# Side-chain replacements in a minibinder against D-arabinono-1,4-lactone oxidase

Target, the FAD-binding PCMH-type domain of the *Yarrowia lipolytica* enzyme: FWSRPSLYFQPASIEELQAIVTRARDLGKTIMVVGSAHSPSDLTMTSQWLVNLDKLSKAVSFKPHTSGLYTDVTVEAGIRIHQLNEVLKRKGLAMQNLGSISDQSVAGIISTGTHGSSAYHGLVSQQIVSLTIMIASGELLTCSPDENPTLFRAALLSLGKLGIIVYATLRTVPA

Starting binder, 64 residues: MDEMERLLERAVDALEAFINGEITKEEYKEEMKKIIKKARKNPSNPSILEIIEALAKMPEDLSQ

Predicted structure:
């Protein structure tokens, strides 16, 4: 029974994710992004495809602002907060307002909402400078206040439910 | 600003009004129906159309 069910995917690249997304659309399957593996029995009998982003977890760029006051860090959105904190610590950087929520991914925090009862999640969204979202066609759309600002506003209001968040750029400060 | 970008802005304004409690779920759905009808008539940007259609489903996803 531990055979790999076709309903659970853990893509190791954006290209693999893109193939999963486009195949799901072609087959009429909905995708649910999950933060950690469920038991195999929970995963095997659903019509939804489950996608875990854990292997998309790199910090891909660090862009210090010329003022020295902050650094914009672009990460793959499957990175977990504890992993991000370790990467930032090695660079002398920190995110404001992350508290004790360390097992959630960046994608997961954005998906749990800017308008919910959690002030912590709202503060994380305020630190987001840019998002890259894969929509159901497999296309990647990048948005920020300076590029596609209406899409950026939509993404934050919808809790990232317009597609799968694959990159986020987060504003960090010296530790 | 082209028509598809204007329709997206209109859709996002409606979503914000719904989230803020300024319009009802039914009013949001009716506004989104009008927007989608216009967007489908002249679909100059398929990616924006896909986004507008996703926004129309948001009340079920956000109603908690």
């Amino acid at each position: 029974f531990w055979s790999r069910p076709s309903l659970y995917f853990q893509p190791a690249s954006i290209e693999e994710l893109q193939a999963i997304v486009t195949r799901a659309r072609d087959l009429g399957k909905t995708i649910m992004v999950v933060g950690s593996a469920h038991s195999p029995s929970d995963l095997t009998m659903t019509s939804q495809w489950l996608v875990n982003l854990d292997k998309l977890s790199k910090a891909v760029s660090f862009k210090p602002h010329t003022s020295g006051l902050y650094t914009d860090v672009t990460v793959e959105a499957g990175i977990r907060i504890h992993q991000l904190n370790e990467v930032l610590k090695r660079k002398g950087l920190a995110m404001q307002n992350l508290g004790s929520i360390s097992d959630q991914s960046v994608a997961g925090i954005i998906s749990t909402g800017t308008h919910g009862s959690s002030a912590y999640h709202g503060l994380v969204s305020q630190q987001i400078v840019s998002l890259t979202i894969m929509i159901a066609s497999g296309e990647l759309l990048t948005c920020s206040p300076d590029e596609n600002p209406t899409l950026f506003r939509a993404a934050l209001l919808s809790l990232g439910k317009l597609g799968i968040i694959v990159y986020a750029t987060l504003r960090t400060v010296p530790a | 600003m082209d028509e598809m970008e204007r329709l997206l802005e209109r859709a996002v304004d409606a979503l914000e009004a719904f989230i803020n409690g300024e319009i009802t779920k039914e009013e949001y759905k009716e506004e989104m129906k009008k927007i989608i009808k216009k967007a489908r008539k002249n679909p100059s940007n398929p990616s924006i159309l896909e986004i507008i259609e996703a926004l129309a489903k948001m009340p079920e996803d956000l109603s908690q």

The site combines a helical stretch of the target (T150, L151, R153, A154, L157, S158), strand residues (I135, E139, L141) and loops (A136, S137, L159, K161, L162). Binder helix 1 lies along the helical stretch, while helix 3 reaches the strands and loops.

All structures and outcomes here are computed, not measured. Each variant is compared with its parent, the best design up to that point.

## 1. I19→V

With I19→V in place, the target is predicted to be engaged about as well as by the parent. In binder helix 1, I19 rests against target H115 and L157, whereas the shorter valine only grazes L157. These contacts seem to contribute little. The parent stays.

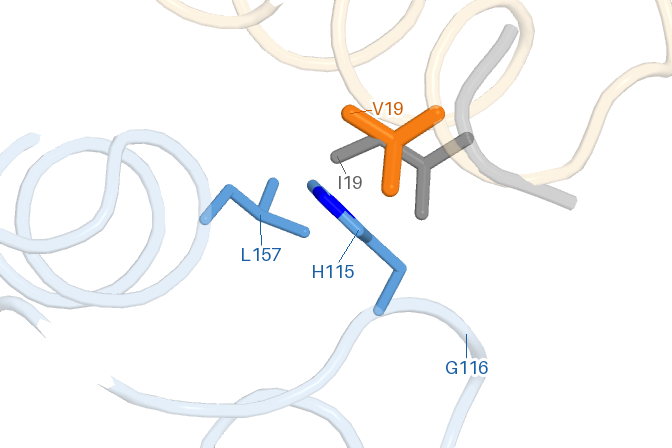
I19→V near target H115, G116 and L157, with the old side chain gray, the new one orange and target residues blue. Only one of the repeated predictions is pictured each time, with dashes for its possible hydrogen bonds; the discussion ignores those that don't recur across predictions.

## 2. L8→N

The predicted outcome of L8→N is a large loss of engagement. Both side chains reach from helix 1 to target T150, so the contact survives but turns polar. Leucine probably supplies a nonpolar surface that an amide cannot. L8 is kept.

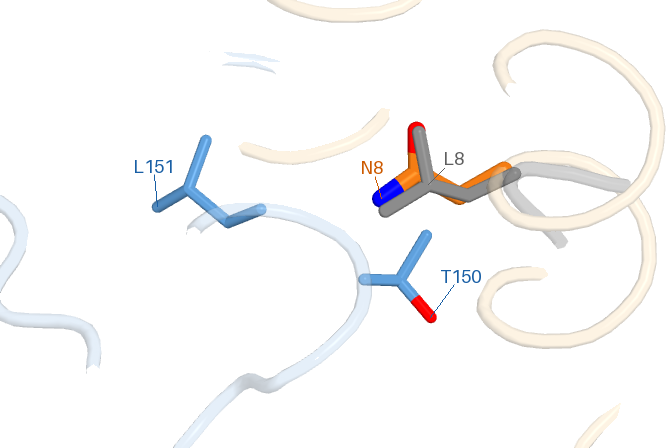
L8→N beside target T150 and L151.

## 3. L8→R, S47→I, M58→I

Together, L8→R, S47→I and M58→I are expected to weaken binding greatly. R8 still meets target T150, now with a charged side chain. In helix 3, I47 touches target E139 and L141 but cannot make serine's hydrogen bond to E139, and I58 retains methionine's contacts with target S158 and K161.

Elsewhere, binder E50 adds contact with target S137 and binder D61 reaches target K161, while binder L55 loses target L162. Given variant 2, removing L8 is a plausible cause, though the effects cannot be separated. None is kept.

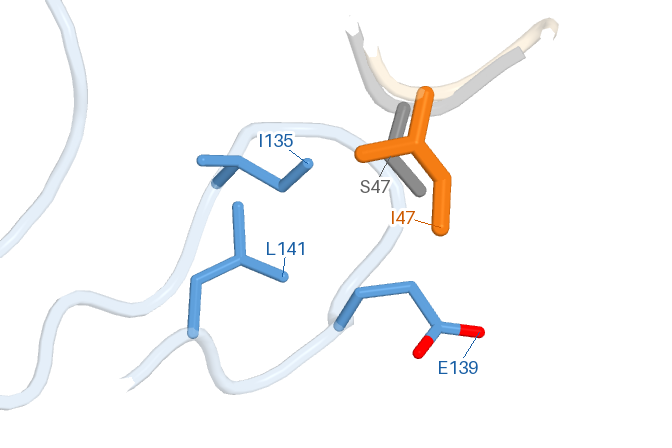
S47→I beside target I135, E139 and L141.

## 4. E9→N, S47→H, E50→M

With E9→N, S47→H and E50→M, modelled engagement is far worse than the parent's. N9 sits more closely against target T150, and H47 keeps the hydrogen bond to target E139 while adding contact with I135. M50 stays against the target but cannot form glutamate's hydrogen bonds to the backbone of A136 and S137. Losing those bonds may outweigh the added contacts, but no replacement is tested alone. The parent stays.

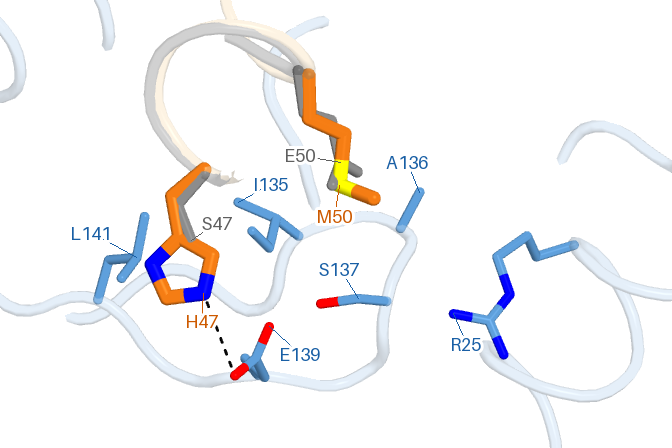
E50→M and S47→H among target I135, A136, S137, E139 and L141.

## 5. S47→P

The computed outcome of S47→P is essentially no change. Proline lies against target E139 and L141 without serine's hydrogen bond to E139, suggesting that this bond is dispensable. S47 remains in the parent.

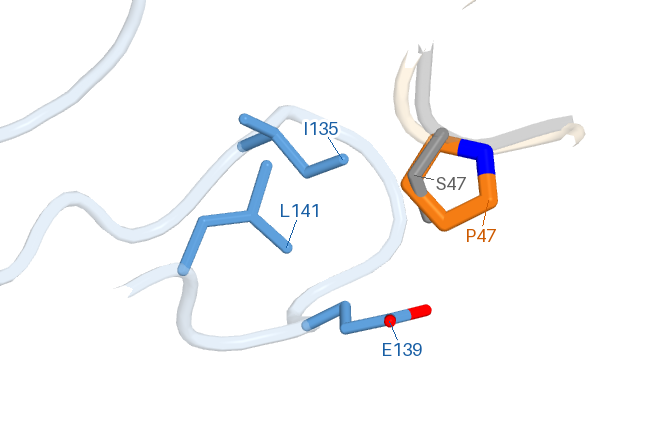
S47→P near target I135, E139 and L141.

## 6. L55→N

L55→N is predicted to weaken binding sharply. In helix 3, L55 makes a leucine-to-leucine contact with target L162, which asparagine hardly reaches. The likely cost is lost hydrophobic packing, and a new contact between binder D61 and target K161 does not make up for it. L55 is kept.

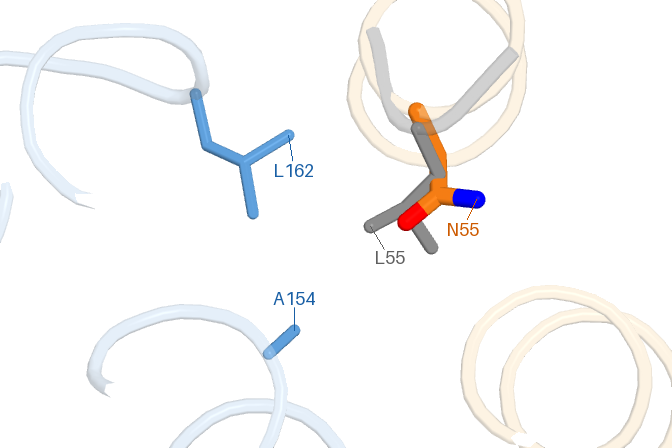
L55→N with target A154 and L162.

## 7. E16→R

With E16→R, the target is expected to be engaged far less well than by the parent. E16 in helix 1 forms a salt bridge with target R153, and arginine puts a positive charge beside that same residue. Attraction turning to repulsion is the natural explanation. E16 stays.

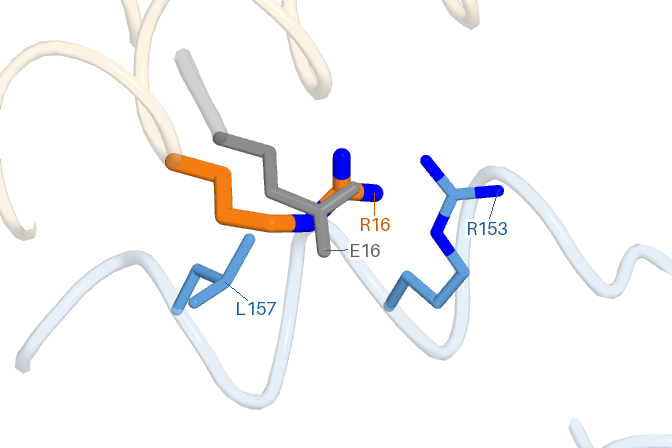
E16→R beside target R153 and L157.

## 8. I19→Q

The outcome of I19→Q for predicted engagement is little or no change. Glutamine trades isoleucine's packing against target H115 and L157 for a hydrogen bond to the L157 backbone, and binder D61 gains contact with target K161. Position 19 appears to accept both polar and nonpolar side chains. The parent is unchanged.

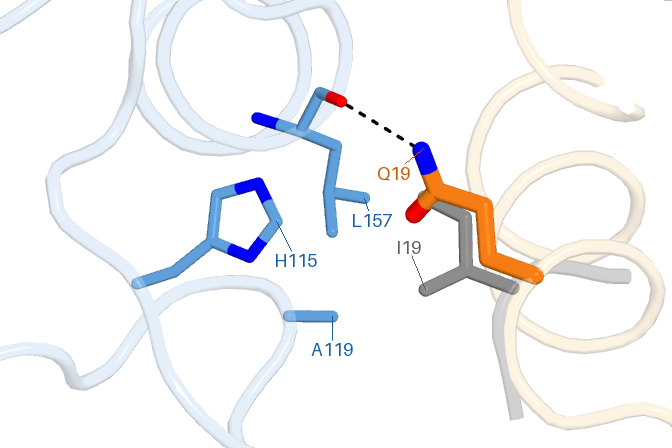
I19→Q near target H115, A119 and L157.

## 9. A54→R

A54→R strengthens modelled binding. The alanine in helix 3 scarcely reaches target L162, whereas arginine lies against it and hydrogen-bonds to the backbone of target K161. Arginine seems to suit this loop because it has both a long aliphatic stem and a tip that donates hydrogen bonds. This variant becomes the parent.

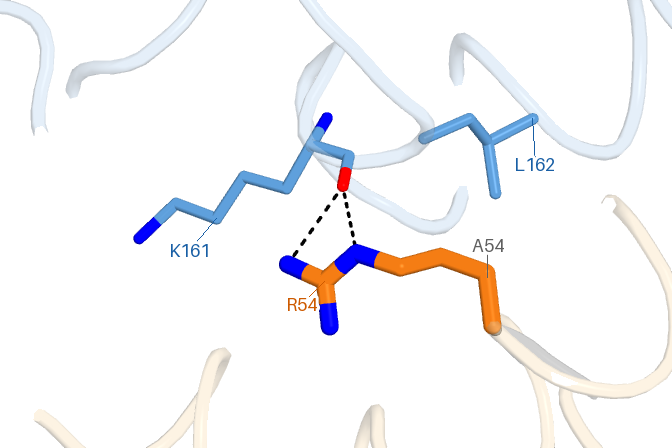
A54→R beside target K161 and L162.

## 10. S47→A

With S47→A, predicted engagement roughly matches that of the new parent. Alanine keeps the contact with target L141 and drops the hydrogen bond to E139, while binder L62 loses touch with target L159. As with proline, the serine hydroxyl looks unnecessary. The replacement is not carried forward from this variant.

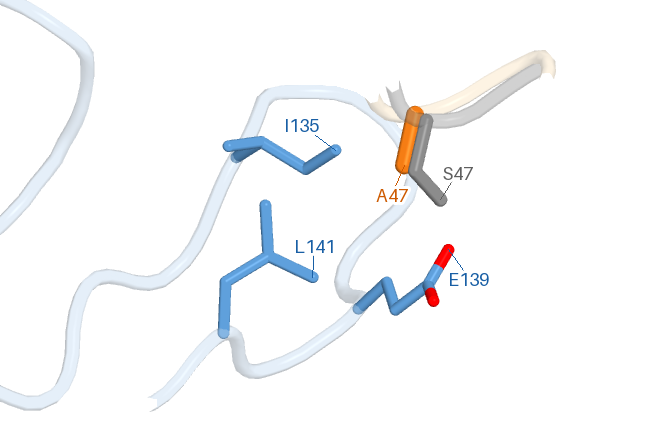
S47→A near target I135, E139 and L141.

## 11. L8→A, E9→L, D13→N

The combined outcome of L8→A, E9→L and D13→N, all in helix 1, is a loss of computed engagement. A8 all but leaves target T150, and L9 only brushes T150 and R153. N13 hydrogen-bonds to target R153 where aspartate forms a salt bridge, and binder S47 loses its contact with target L141. Reduced nonpolar contact and the missing charge could both contribute. The parent stays.

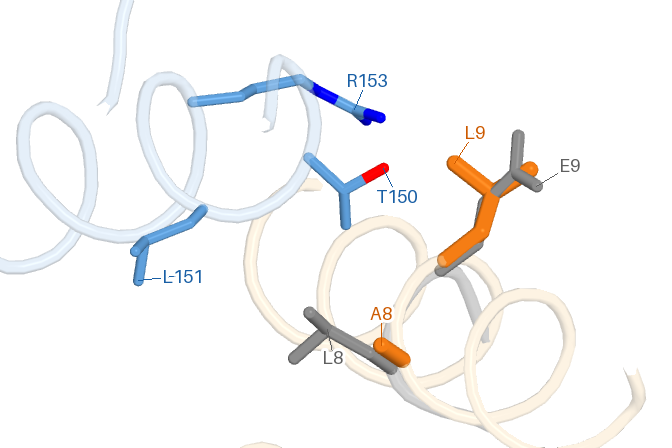
L8→A and E9→L near target T150, L151 and R153.

## 12. K29→N, K34→E, S47→A

Together, K29→N, K34→E and S47→A are predicted to strengthen binding. Positions 29 and 34 lie in binder helix 2 and make no lasting contact with the target before or after. A47 again keeps target L141 and gives up the bond to E139.

S47→A alone is neutral on this same parent, so the gain appears to need at least one helix 2 replacement. The contacts do not explain it, although the binder's more negative charge might matter. All three pass into the new parent.

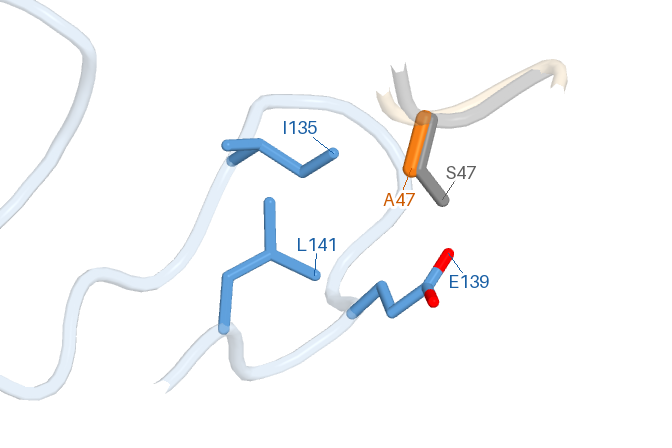
S47→A with target I135, E139 and L141.

## 13. R54→E

With R54→E, modelled engagement falls far below the parent's. Glutamate still touches target L162 but loses the hydrogen bond to the K161 backbone, and binder L62 loses contact with target S158. A carboxylate cannot donate to a backbone carbonyl, which probably outweighs any attraction to the lysine's charge. R54 is kept.

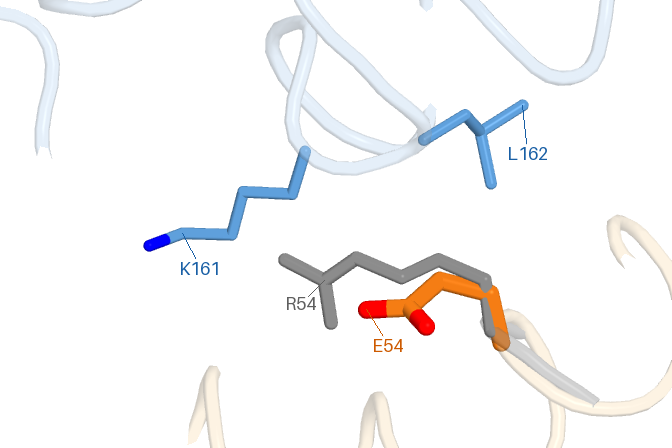
R54→E beside target K161 and L162.

## 14. E5→S, L8→D, E16→L

The predicted outcome of E5→S, L8→D and E16→L is a large loss. In the parent, E5 has no consistent target contact, L8 rests on target T150, and E16 pairs with target R153 while touching L157. The variant cannot be placed reliably on the target, so its contacts are unknown. Variants 2 and 7 make positions 8 and 16 the likely culprits, without apportioning the loss. None is kept.

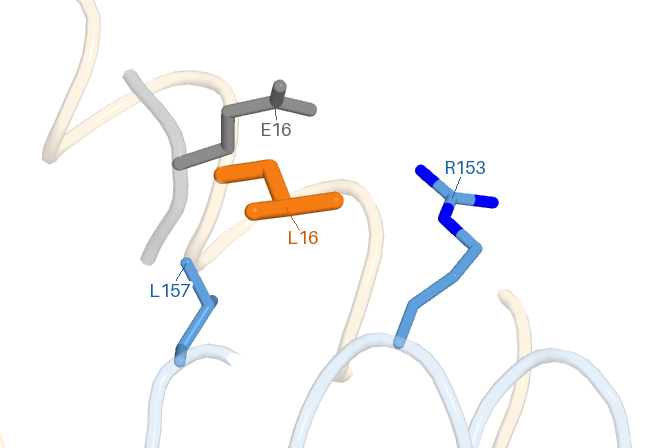
E16→L near target R153 and L157.

## 15. N20→Y

N20→Y is expected to leave binding about as it is. N20 in helix 1 makes no regular target contact, whereas tyrosine reaches out to hydrogen-bond with target Y120. Binder I19 and L62 also gain contact with target H115. These additions, apparently at the rim of the site, bring no clear benefit, and the parent stays.

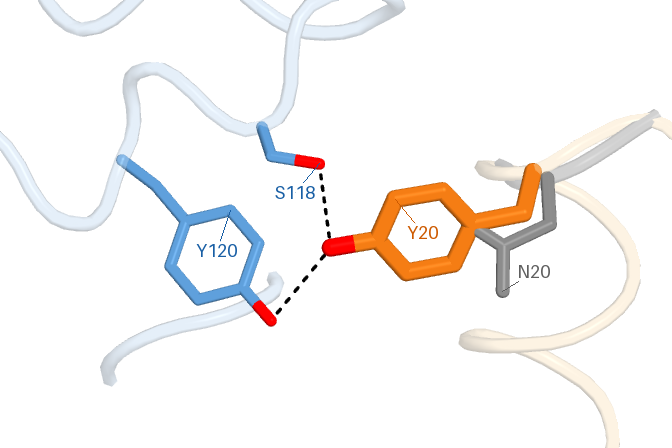
N20→Y near target S118 and Y120.

## 16. E30→R

With E30→R, the target is predicted to be engaged about as well as by the parent. Neither side chain at this helix 2 position makes sustained contact with the target. The neutral result of this charge reversal also argues against net charge alone explaining variant 12. E30 stays.

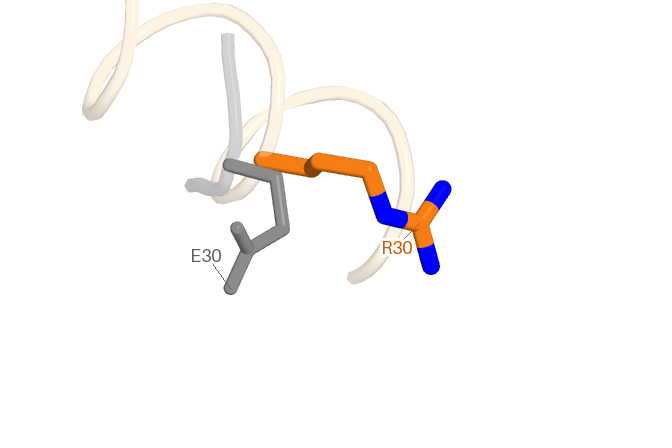
E30→R, with no target residue close enough to be drawn.

## 17. V12→F

The computed outcome of V12→F is a large loss of engagement. V12 in helix 1 nestles against target T150, R153 and A154. With phenylalanine, no dependable binding arrangement emerges, plausibly because the ring is too large for the space between the helices. V12 is kept.

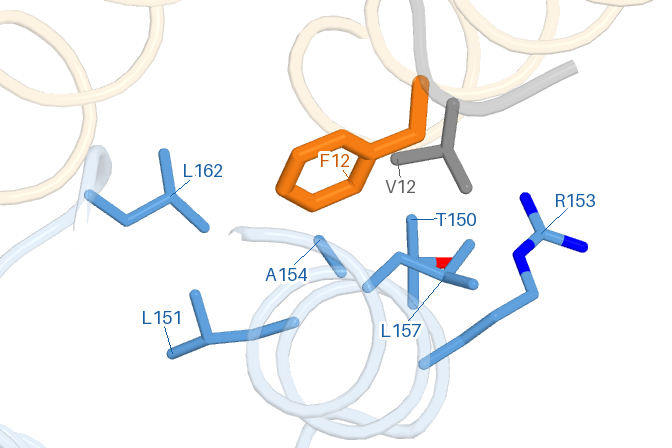
V12→F among target T150, L151, R153, A154, L157 and L162.

## The resulting design

The best design overall is variant 12: MDEMERLLERAVDALEAFINGEITKEEYNEEMKEIIKKARKNPSNPAILEIIERLAKMPEDLSQ

It differs from the start by K29→N, K34→E, S47→A and A54→R. It is predicted to bind far better than the starting binder, and its interface is modelled with confidence.

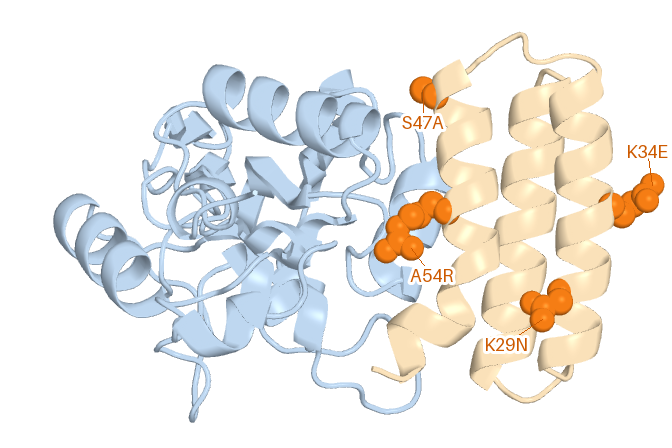
The whole final complex, with the target pale blue, the binder pale orange and the side chains that differ from the start as orange spheres.

## What the target wants from a binder

On binder helix 1, the predictions favor leucine at position 8 against target T150, compact valine at 12 beside target A154, and glutamate at 16 opposite target R153. D13 also pairs with R153, though it is never replaced alone.

On helix 3, they favor arginine at 54 to reach the target K161 backbone and leucine at 55 against target L162. Binder E50 bonds to the backbone of target A136 and S137, I51 covers target L141, L151 and L162, and M58 and L62 meet the target between S158 and K161. These are sensible to retain, although their individual contributions are untested.

Positions 19, 20 and 30 tolerate the replacements tried, and 47 accepts serine, alanine or proline. N29 and E34 are favored together, alongside A47, for reasons the contacts leave open. The predictions argue against polar side chains at 8 or 55, a bulky ring at 12, positive charge at 16 and an acid at 54.